Client: How does a small helical binder grip a surface made largely of leucine and phenylalanine, with polar and charged groups scattered along it? My target is a DUF4383 domain-containing protein from Halobacteria, and I have a 74-residue minibinder.

Target: MTRTRSYSDAERPERTERTPSVTDSVRRFGFVHAFAGLAGLVGPAVEGNDDGLVNTEPGLFLGVVAVNGPHALFHLLWGLLGLSASRDEGSARRHALLSAVVFATLAAVGWRRFGFERGVHRIGVFAVDGWGNLGHAIVSVLGLRTAMRS

Starting design: MSKYDPKELKAMIFFARAAVFYIRLLLPEYEYRAKNSNNDYDKNTFKDTIDALEAMLAVVERVLEAAEKEKEQQ

Consultant: Oily side chains offer little directional bonding, so the binder's two contacting helices must match their shape while accommodating the polar groups. Every structure and binding outcome we discuss is computed, not measured. Each variant is compared with the reference, the best design so far.

Client: Binder Glu8 lies against target Pro70 and Val125 and forms a salt bridge with Arg122, while binder Val63 touches target Leu41 and Val54. In your opinion, do Glu8 to Trp and Val63 to Trp together push affinity up or down?

Consultant: Far down, by prediction. The variant has no reliable bound arrangement. Two large indole rings may be too much to accommodate, but neither mutation can be singled out.

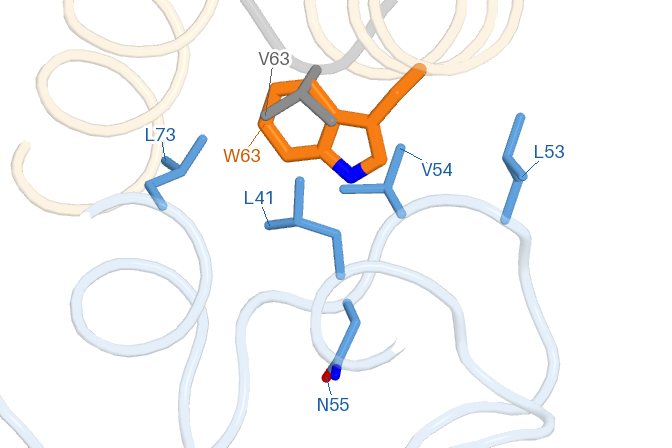
Binder Val63 to Trp, with the old side chain gray, the new one orange, and target residues including Leu41, Val54 and Leu73 blue. Only one of the repeated predictions is pictured each time, with dashes for its possible hydrogen bonds; a bond that most other predictions lack is treated as absent in the text.

Client: Binder Ala16 touches target Leu73, and binder Tyr30 rests on target Arg87 and hydrogen-bonds to the Leu83 backbone. What's the binding outcome of Ala16 to Ile with Tyr30 to Asp?

Consultant: A large predicted reduction, with the binder's placement left uncertain. Branched isoleucine may crowd a spot where alanine fits, and aspartate lacks tyrosine's reach, so either could contribute.

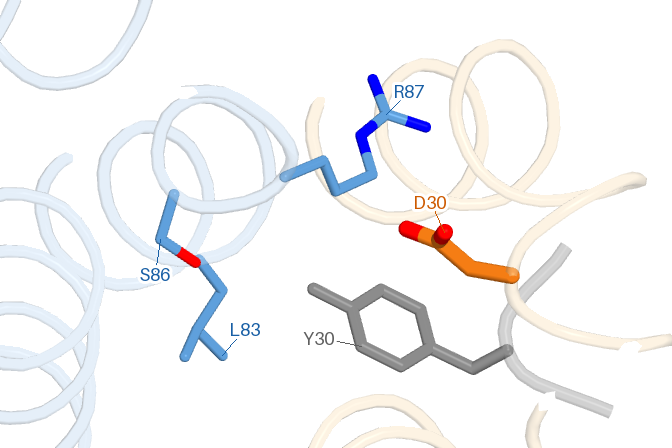
Binder Tyr30 to Asp near target Leu83, Ser86 and Arg87, with the variant laid onto the reference's pose.

Client: Binder Tyr22 covers target Leu80 and Leu81, and binder Val60 meets target Leu76. Is Tyr22 to Asn with Val60 to Ser expected to enhance or reduce affinity?

Consultant: It's expected to do neither. Asn22 only grazes target Leu77 and Leu81, and Ser60 hardly reaches Leu76. However, binder Met56 picks up target Leu76 and binder Val63 picks up Leu73, which may compensate.

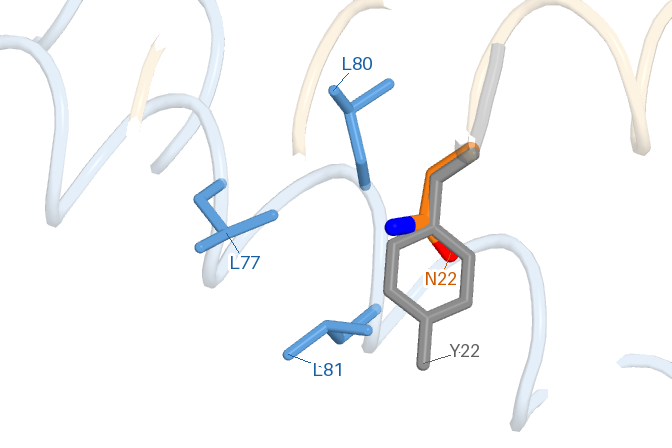
Binder Tyr22 to Asn beside target Leu77, Leu80 and Leu81.

Client: Binder Ala16 sits against target Leu73, and binder Ile23 against target Leu80. Is the variant with Ala16 to Leu and Ile23 to Met predicted to bind more strongly?

Consultant: No, it's predicted to bind far more weakly, and no dependable complex emerges. Both variants that enlarge Ala16 fare badly, suggesting limited room there, though each carries a second mutation.

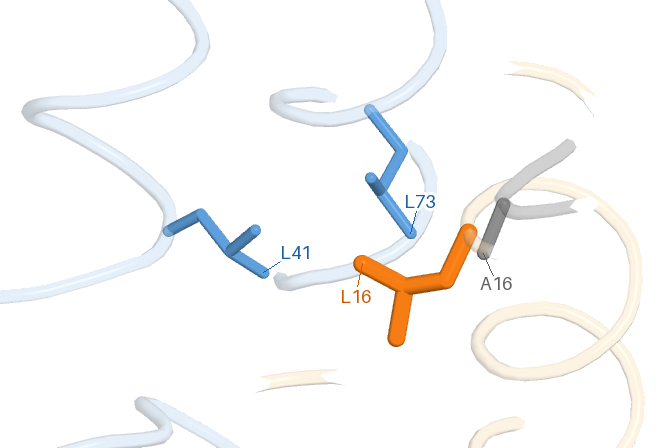
Binder Ala16 to Leu beside target Leu41 and Leu73.

Client: Binder Ala11 touches target Pro70 and Val125, while binder Phe15 spans target Pro70, Leu73, Leu77 and Phe126. Can Ala11 to Tyr with Phe15 to Val out-bind the reference?

Consultant: No, it falls far short in the predictions, and its contacts are too uncertain to describe. Moving bulk one helical turn along may spoil the fit around target Pro70.

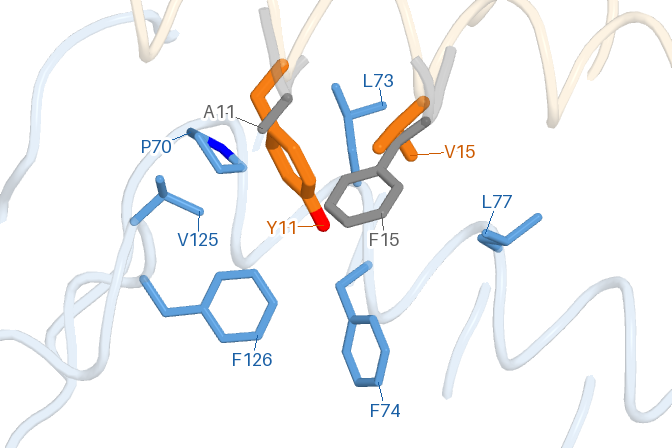
Binder Phe15 to Val and Ala11 to Tyr near target Pro70, Leu73, Leu77, Val125 and Phe126.

Client: Binder Arg33 lies along target Arg87, and binder Val60 contacts target Leu76. Would you say Arg33 to Tyr with Val60 to Tyr moves affinity up or down?

Consultant: Sharply down, as modelled, without a trustworthy bound position. Since the variant with serine at binder position 60 holds level, crowding by tyrosine there is plausible, although the other mutation may contribute.

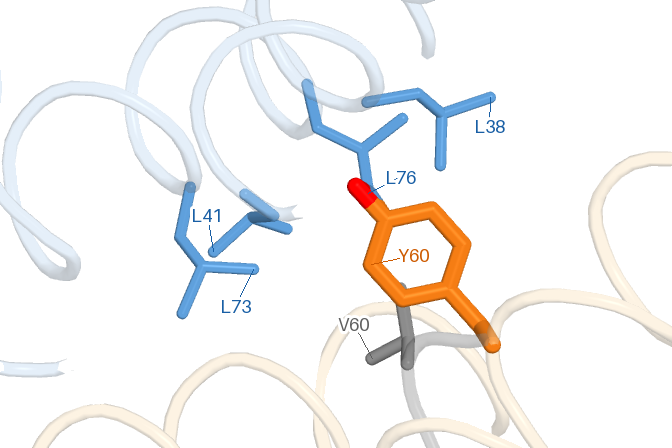
Binder Val60 to Tyr among target Leu38, Leu41, Leu73 and Leu76.

Client: Binder Tyr30 has that hydrogen bond to the target's Leu83 backbone, plus contact with Arg87. What's the outcome of Tyr30 to Asn alone?

Consultant: No meaningful shift in predicted binding. Asn30 makes no lasting contact, and binder Glu29 stops packing against target Arg87, while binder Leu26 gains target Leu80. The tyrosine seems dispensable, which casts more suspicion on Ala16 to Ile earlier, although aspartate's charge could matter too.

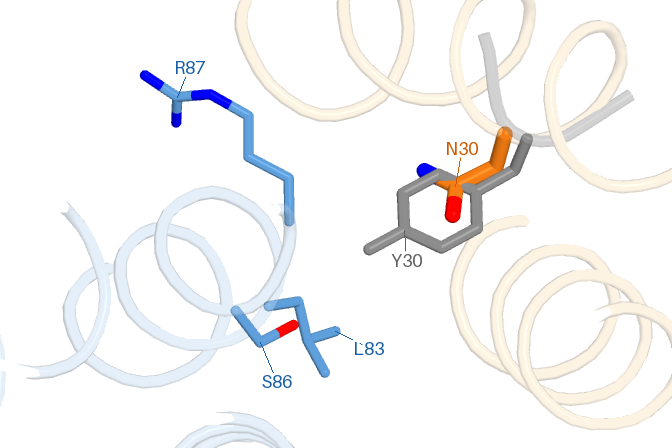
Binder Tyr30 to Asn near target Leu83, Ser86 and Arg87.

Client: Binder Lys7 just brushes target Val125, and binder Phe15 contacts target Pro70, Leu73, Leu77 and Phe126. Should we expect Lys7 to Leu with Phe15 to Tyr to enhance or reduce affinity?

Consultant: Expect it to reduce affinity. Leu7 settles onto target Val125 and binder Lys3 gains a salt bridge to target Asp51, but Tyr15 loses Phe126 while keeping the other contacts. A hydroxyl at the ring's tip may suit this oily patch poorly, though the pairing leaves that unproven.

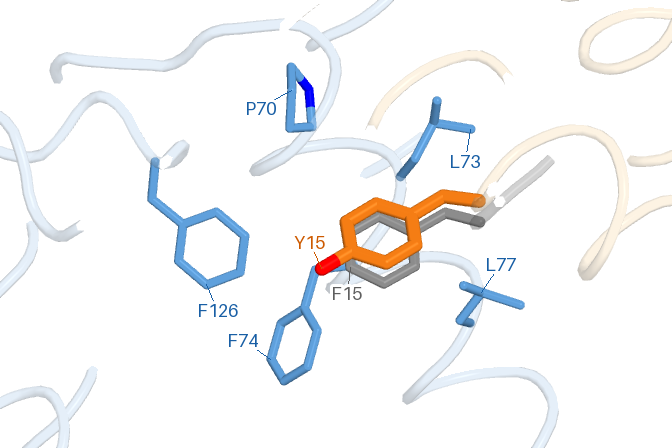
Binder Phe15 to Tyr among target Pro70, Leu73, Phe74, Leu77 and Phe126.

Client: Binder Leu26 rests on target Ser84, and binder Tyr41 lightly touches target Asp24 and Arg27. Is Leu26 to Ala with Tyr41 to Phe predicted to bind more strongly?

Consultant: No, its computed binding is much weaker. Neither new residue keeps a consistent contact. Losing leucine's bulk or tyrosine's hydroxyl could matter, but such modest contacts don't fully explain so large a drop.

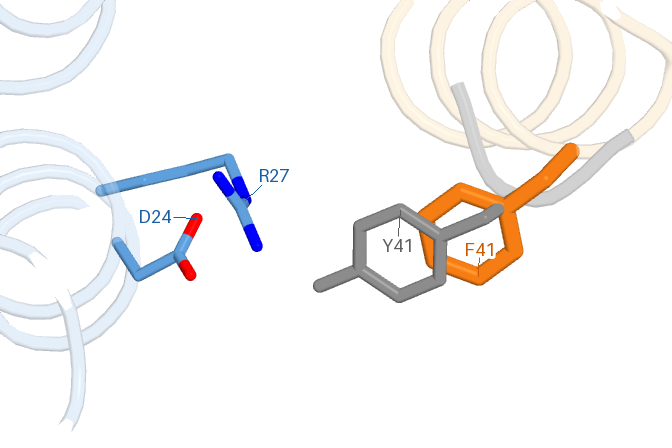
Binder Tyr41 to Phe near target Asp24 and Arg27.

Client: Binder Ala19 meets target Leu77, and binder Val63 meets target Leu41 and Val54. Can Ala19 to Gly with Val63 to Trp bind more tightly than the reference?

Consultant: No, it's predicted to fall well short, with no convincing docked arrangement. Both variants containing Trp63 behave this way, which suggests excess bulk. Glycine also tends to destabilize helices, so the cause isn't isolated.

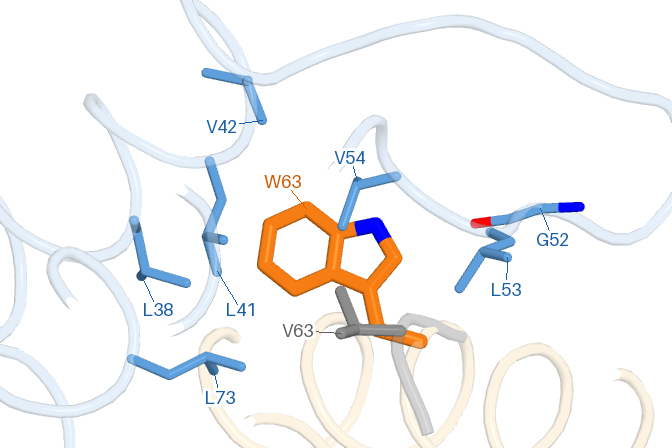
Binder Val63 to Trp near target Leu38, Leu41, Leu53, Val54 and Leu73.

Client: Binder Ile23 contacts target Leu80. I'd welcome your view on whether Ile23 to Ala pushes affinity up or down.

Consultant: Neither direction, the predictions suggest. Ala23 still reaches target Leu80, so a methyl group seems sufficient there.

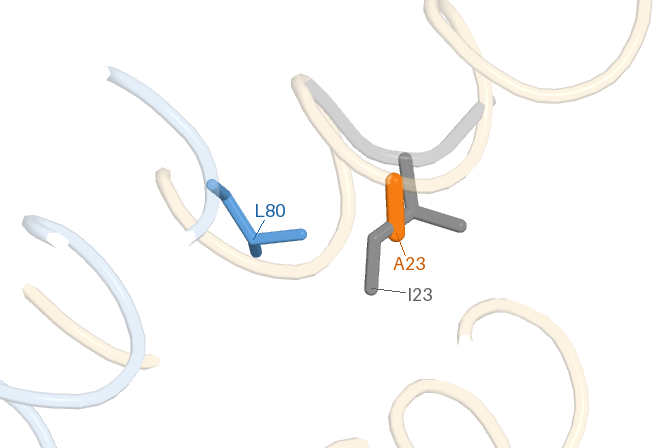
Binder Ile23 to Ala beside target Leu80.

Client: Binder Met12 reaches target Thr56, Gly69, Pro70 and Leu73, and binder Arg33 flanks target Arg87. What happens to binding with Met12 to Leu and Arg33 to Asp?

Consultant: No meaningful change is predicted. Asp33 forms a salt bridge with target Arg87, but Leu12 loses target Thr56, and binder Val60 loses target Leu76. The effects may cancel, or each may be small. The starting design remains the reference.

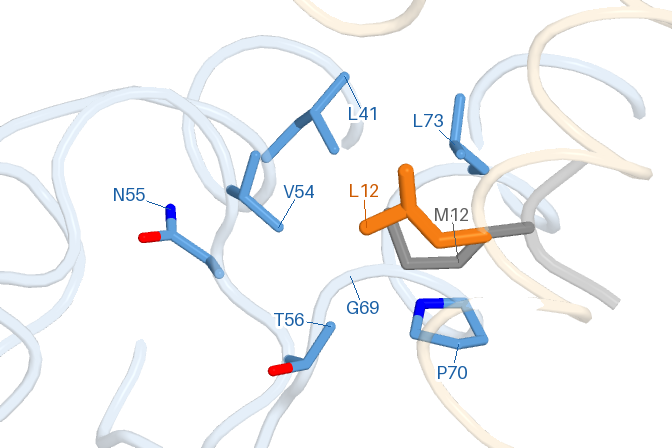
Binder Met12 to Leu near target Thr56, Gly69, Pro70 and Leu73.

Client: Binder Phe15 lies across target Pro70, Leu73, Leu77 and Phe126, whereas binder Phe46 has no regular contact with the target. Is Phe15 to Gln with Phe46 to Asp expected to be affinity-enhancing or affinity-reducing?

Consultant: It's expected to be enhancing, and both mutations enter the reference. Gln15 gives up target Phe126 but stays against Pro70, Leu73 and Leu77, and adds a hydrogen bond to the Pro70 backbone. Binder Met56 gains target Leu76, while binder Ala18 and Glu29 lose their packing against target Leu77 and Arg87, respectively.

Flexible glutamine may place a hydrogen-bond donor where rigid tyrosine cannot, and valine's side chain has none to offer. Still, Asp46 could help indirectly, so the credit belongs to the pair.

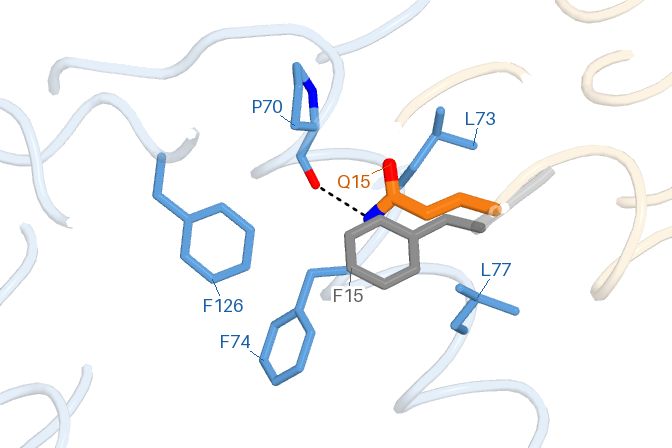
Binder Phe15 to Gln among target Pro70, Leu73, Phe74, Leu77 and Phe126.

Client: In this reference, binder Met12 still touches target Thr56, Gly69, Pro70 and Leu73. Is Met12 to Leu alone predicted to strengthen binding?

Consultant: No, modelled binding is comparable, so methionine stays. Leu12 keeps target Gly69 and Leu73 but loses Thr56 and Pro70, and binder Glu8 also slips off Pro70. The retained hydrophobic contact may be what matters most.

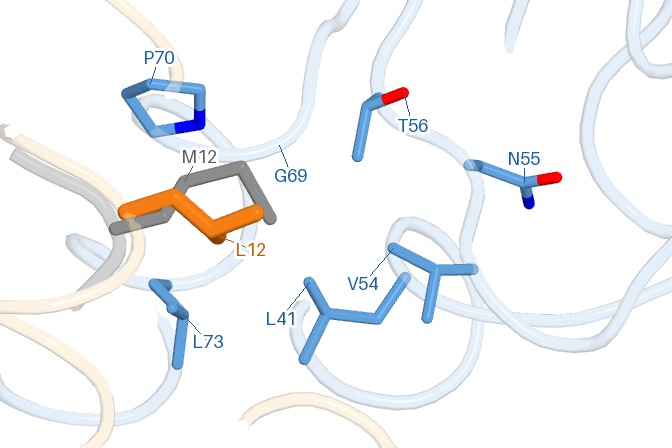
Binder Met12 to Leu beside target Thr56, Gly69, Pro70 and Leu73.

Client: Binder Glu8 now hydrogen-bonds to target Asn68, besides pairing with Arg122 and touching Pro70 and Val125. Can the Glu8 to Thr variant out-bind the reference?

Consultant: Yes, the predictions say it can, and it becomes the reference. Thr8 gives up both polar links, keeps target Pro70 and Val125, and adds Thr56. Binder Tyr4 gains target Val54, and binder Tyr41 gains a hydrogen bond to target Arg27. A compact side chain may let the binder seat better, consistent with the poor showing of the Trp8 variant. Salt bridges also cost energy to desolvate, so losing one needn't hurt.

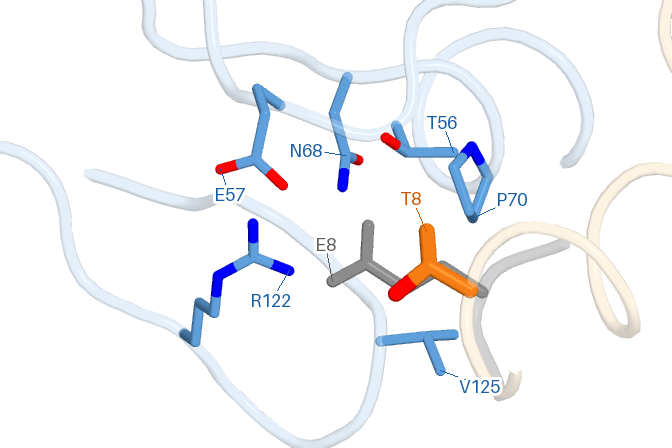
Binder Glu8 to Thr near target Thr56, Asn68, Pro70, Arg122 and Val125.

Client: Binder Leu26 leans on target Ser84. Do you think Leu26 to Met sends affinity up or down?

Consultant: Neither way, as computed, so leucine stays. Met26 keeps target Ser84 and adds Leu83, but the cost of ordering a more flexible side chain may offset that gain.

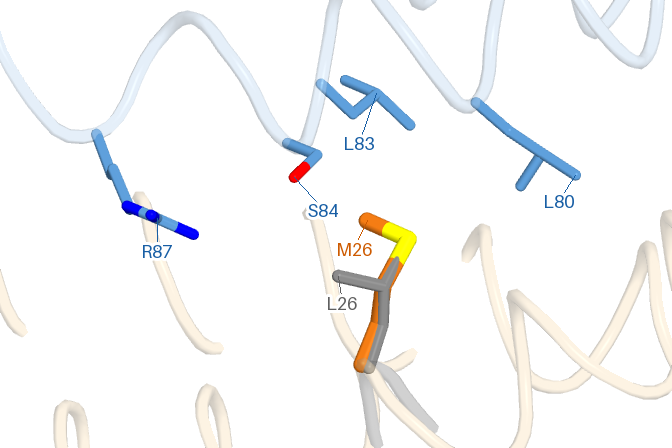
Binder Leu26 to Met beside target Leu80, Leu83, Ser84 and Arg87.

Client: Binder Asp48 only skims target Phe31. What's the binding outcome of Asp48 to Trp?

Consultant: No appreciable shift is predicted, and the reference stands. Trp48 lies against target Phe31 and binder Met56 gains Phe35, while binder Tyr4 loses its contact with target Asp51. Gains in one region may be balanced by loosening in another.

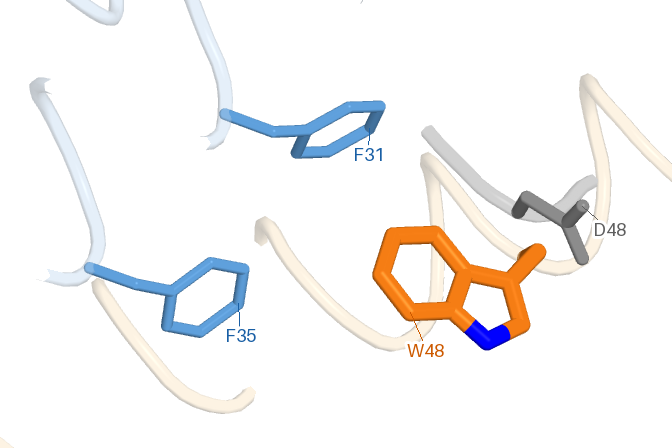
Binder Asp48 to Trp beside target Phe31 and Phe35.

Client: Which design comes out best overall?

Consultant: The one carrying Glu8 to Thr, Phe15 to Gln and Phe46 to Asp. Its predicted binding is far better than the starting design's, and its interface is modelled with confidence.

Final design: MSKYDPKTLKAMIFQARAAVFYIRLLLPEYEYRAKNSNNDYDKNTDKDTIDALEAMLAVVERVLEAAEKEKEQQ

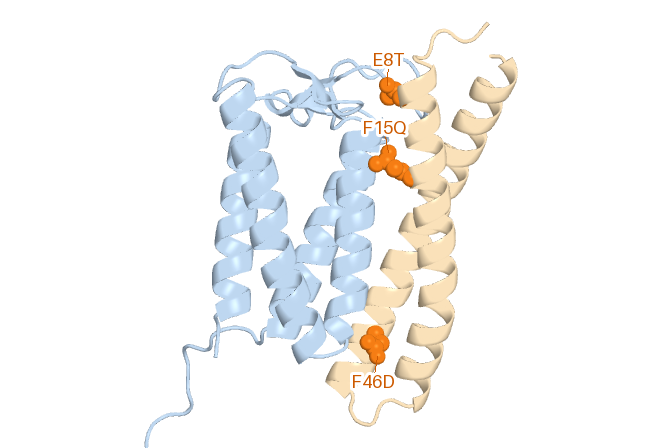
The whole final complex, with the target pale blue, the binder pale orange, and the changed binder side chains Thr8, Gln15 and Asp46 as orange spheres.

Client: So what does this target want from a binder?

Consultant: The predictions favor close hydrophobic packing with a few well-placed hydrogen bonds. Around target Pro70, they favor a compact threonine at binder position 8, methionine or leucine at 12, and a glutamine at 15 that both packs and bonds to the backbone, though its benefit is seen only alongside Asp46.

On the binder's second helix, nonpolar Ala52, Met56, Val59, Val60 and Val63 cover the target's phenylalanines and leucines. Binder Tyr41 ends up hydrogen-bonded to target Asp24 and Arg27, so its hydroxyl seems worth keeping, as does leucine or methionine at binder position 26. Binder positions 22, 23, 30 and 33 touch the target but tolerate smaller residues.

The predictions discourage bulky replacements at binder positions 8, 11, 16, 60 and 63, valine or tyrosine at 15, and glycine at 19, although all those warnings come from paired mutations. They also give little reward for simply adding a contact or a salt bridge, and seem to favor side chains sized to let both helices lie against the target.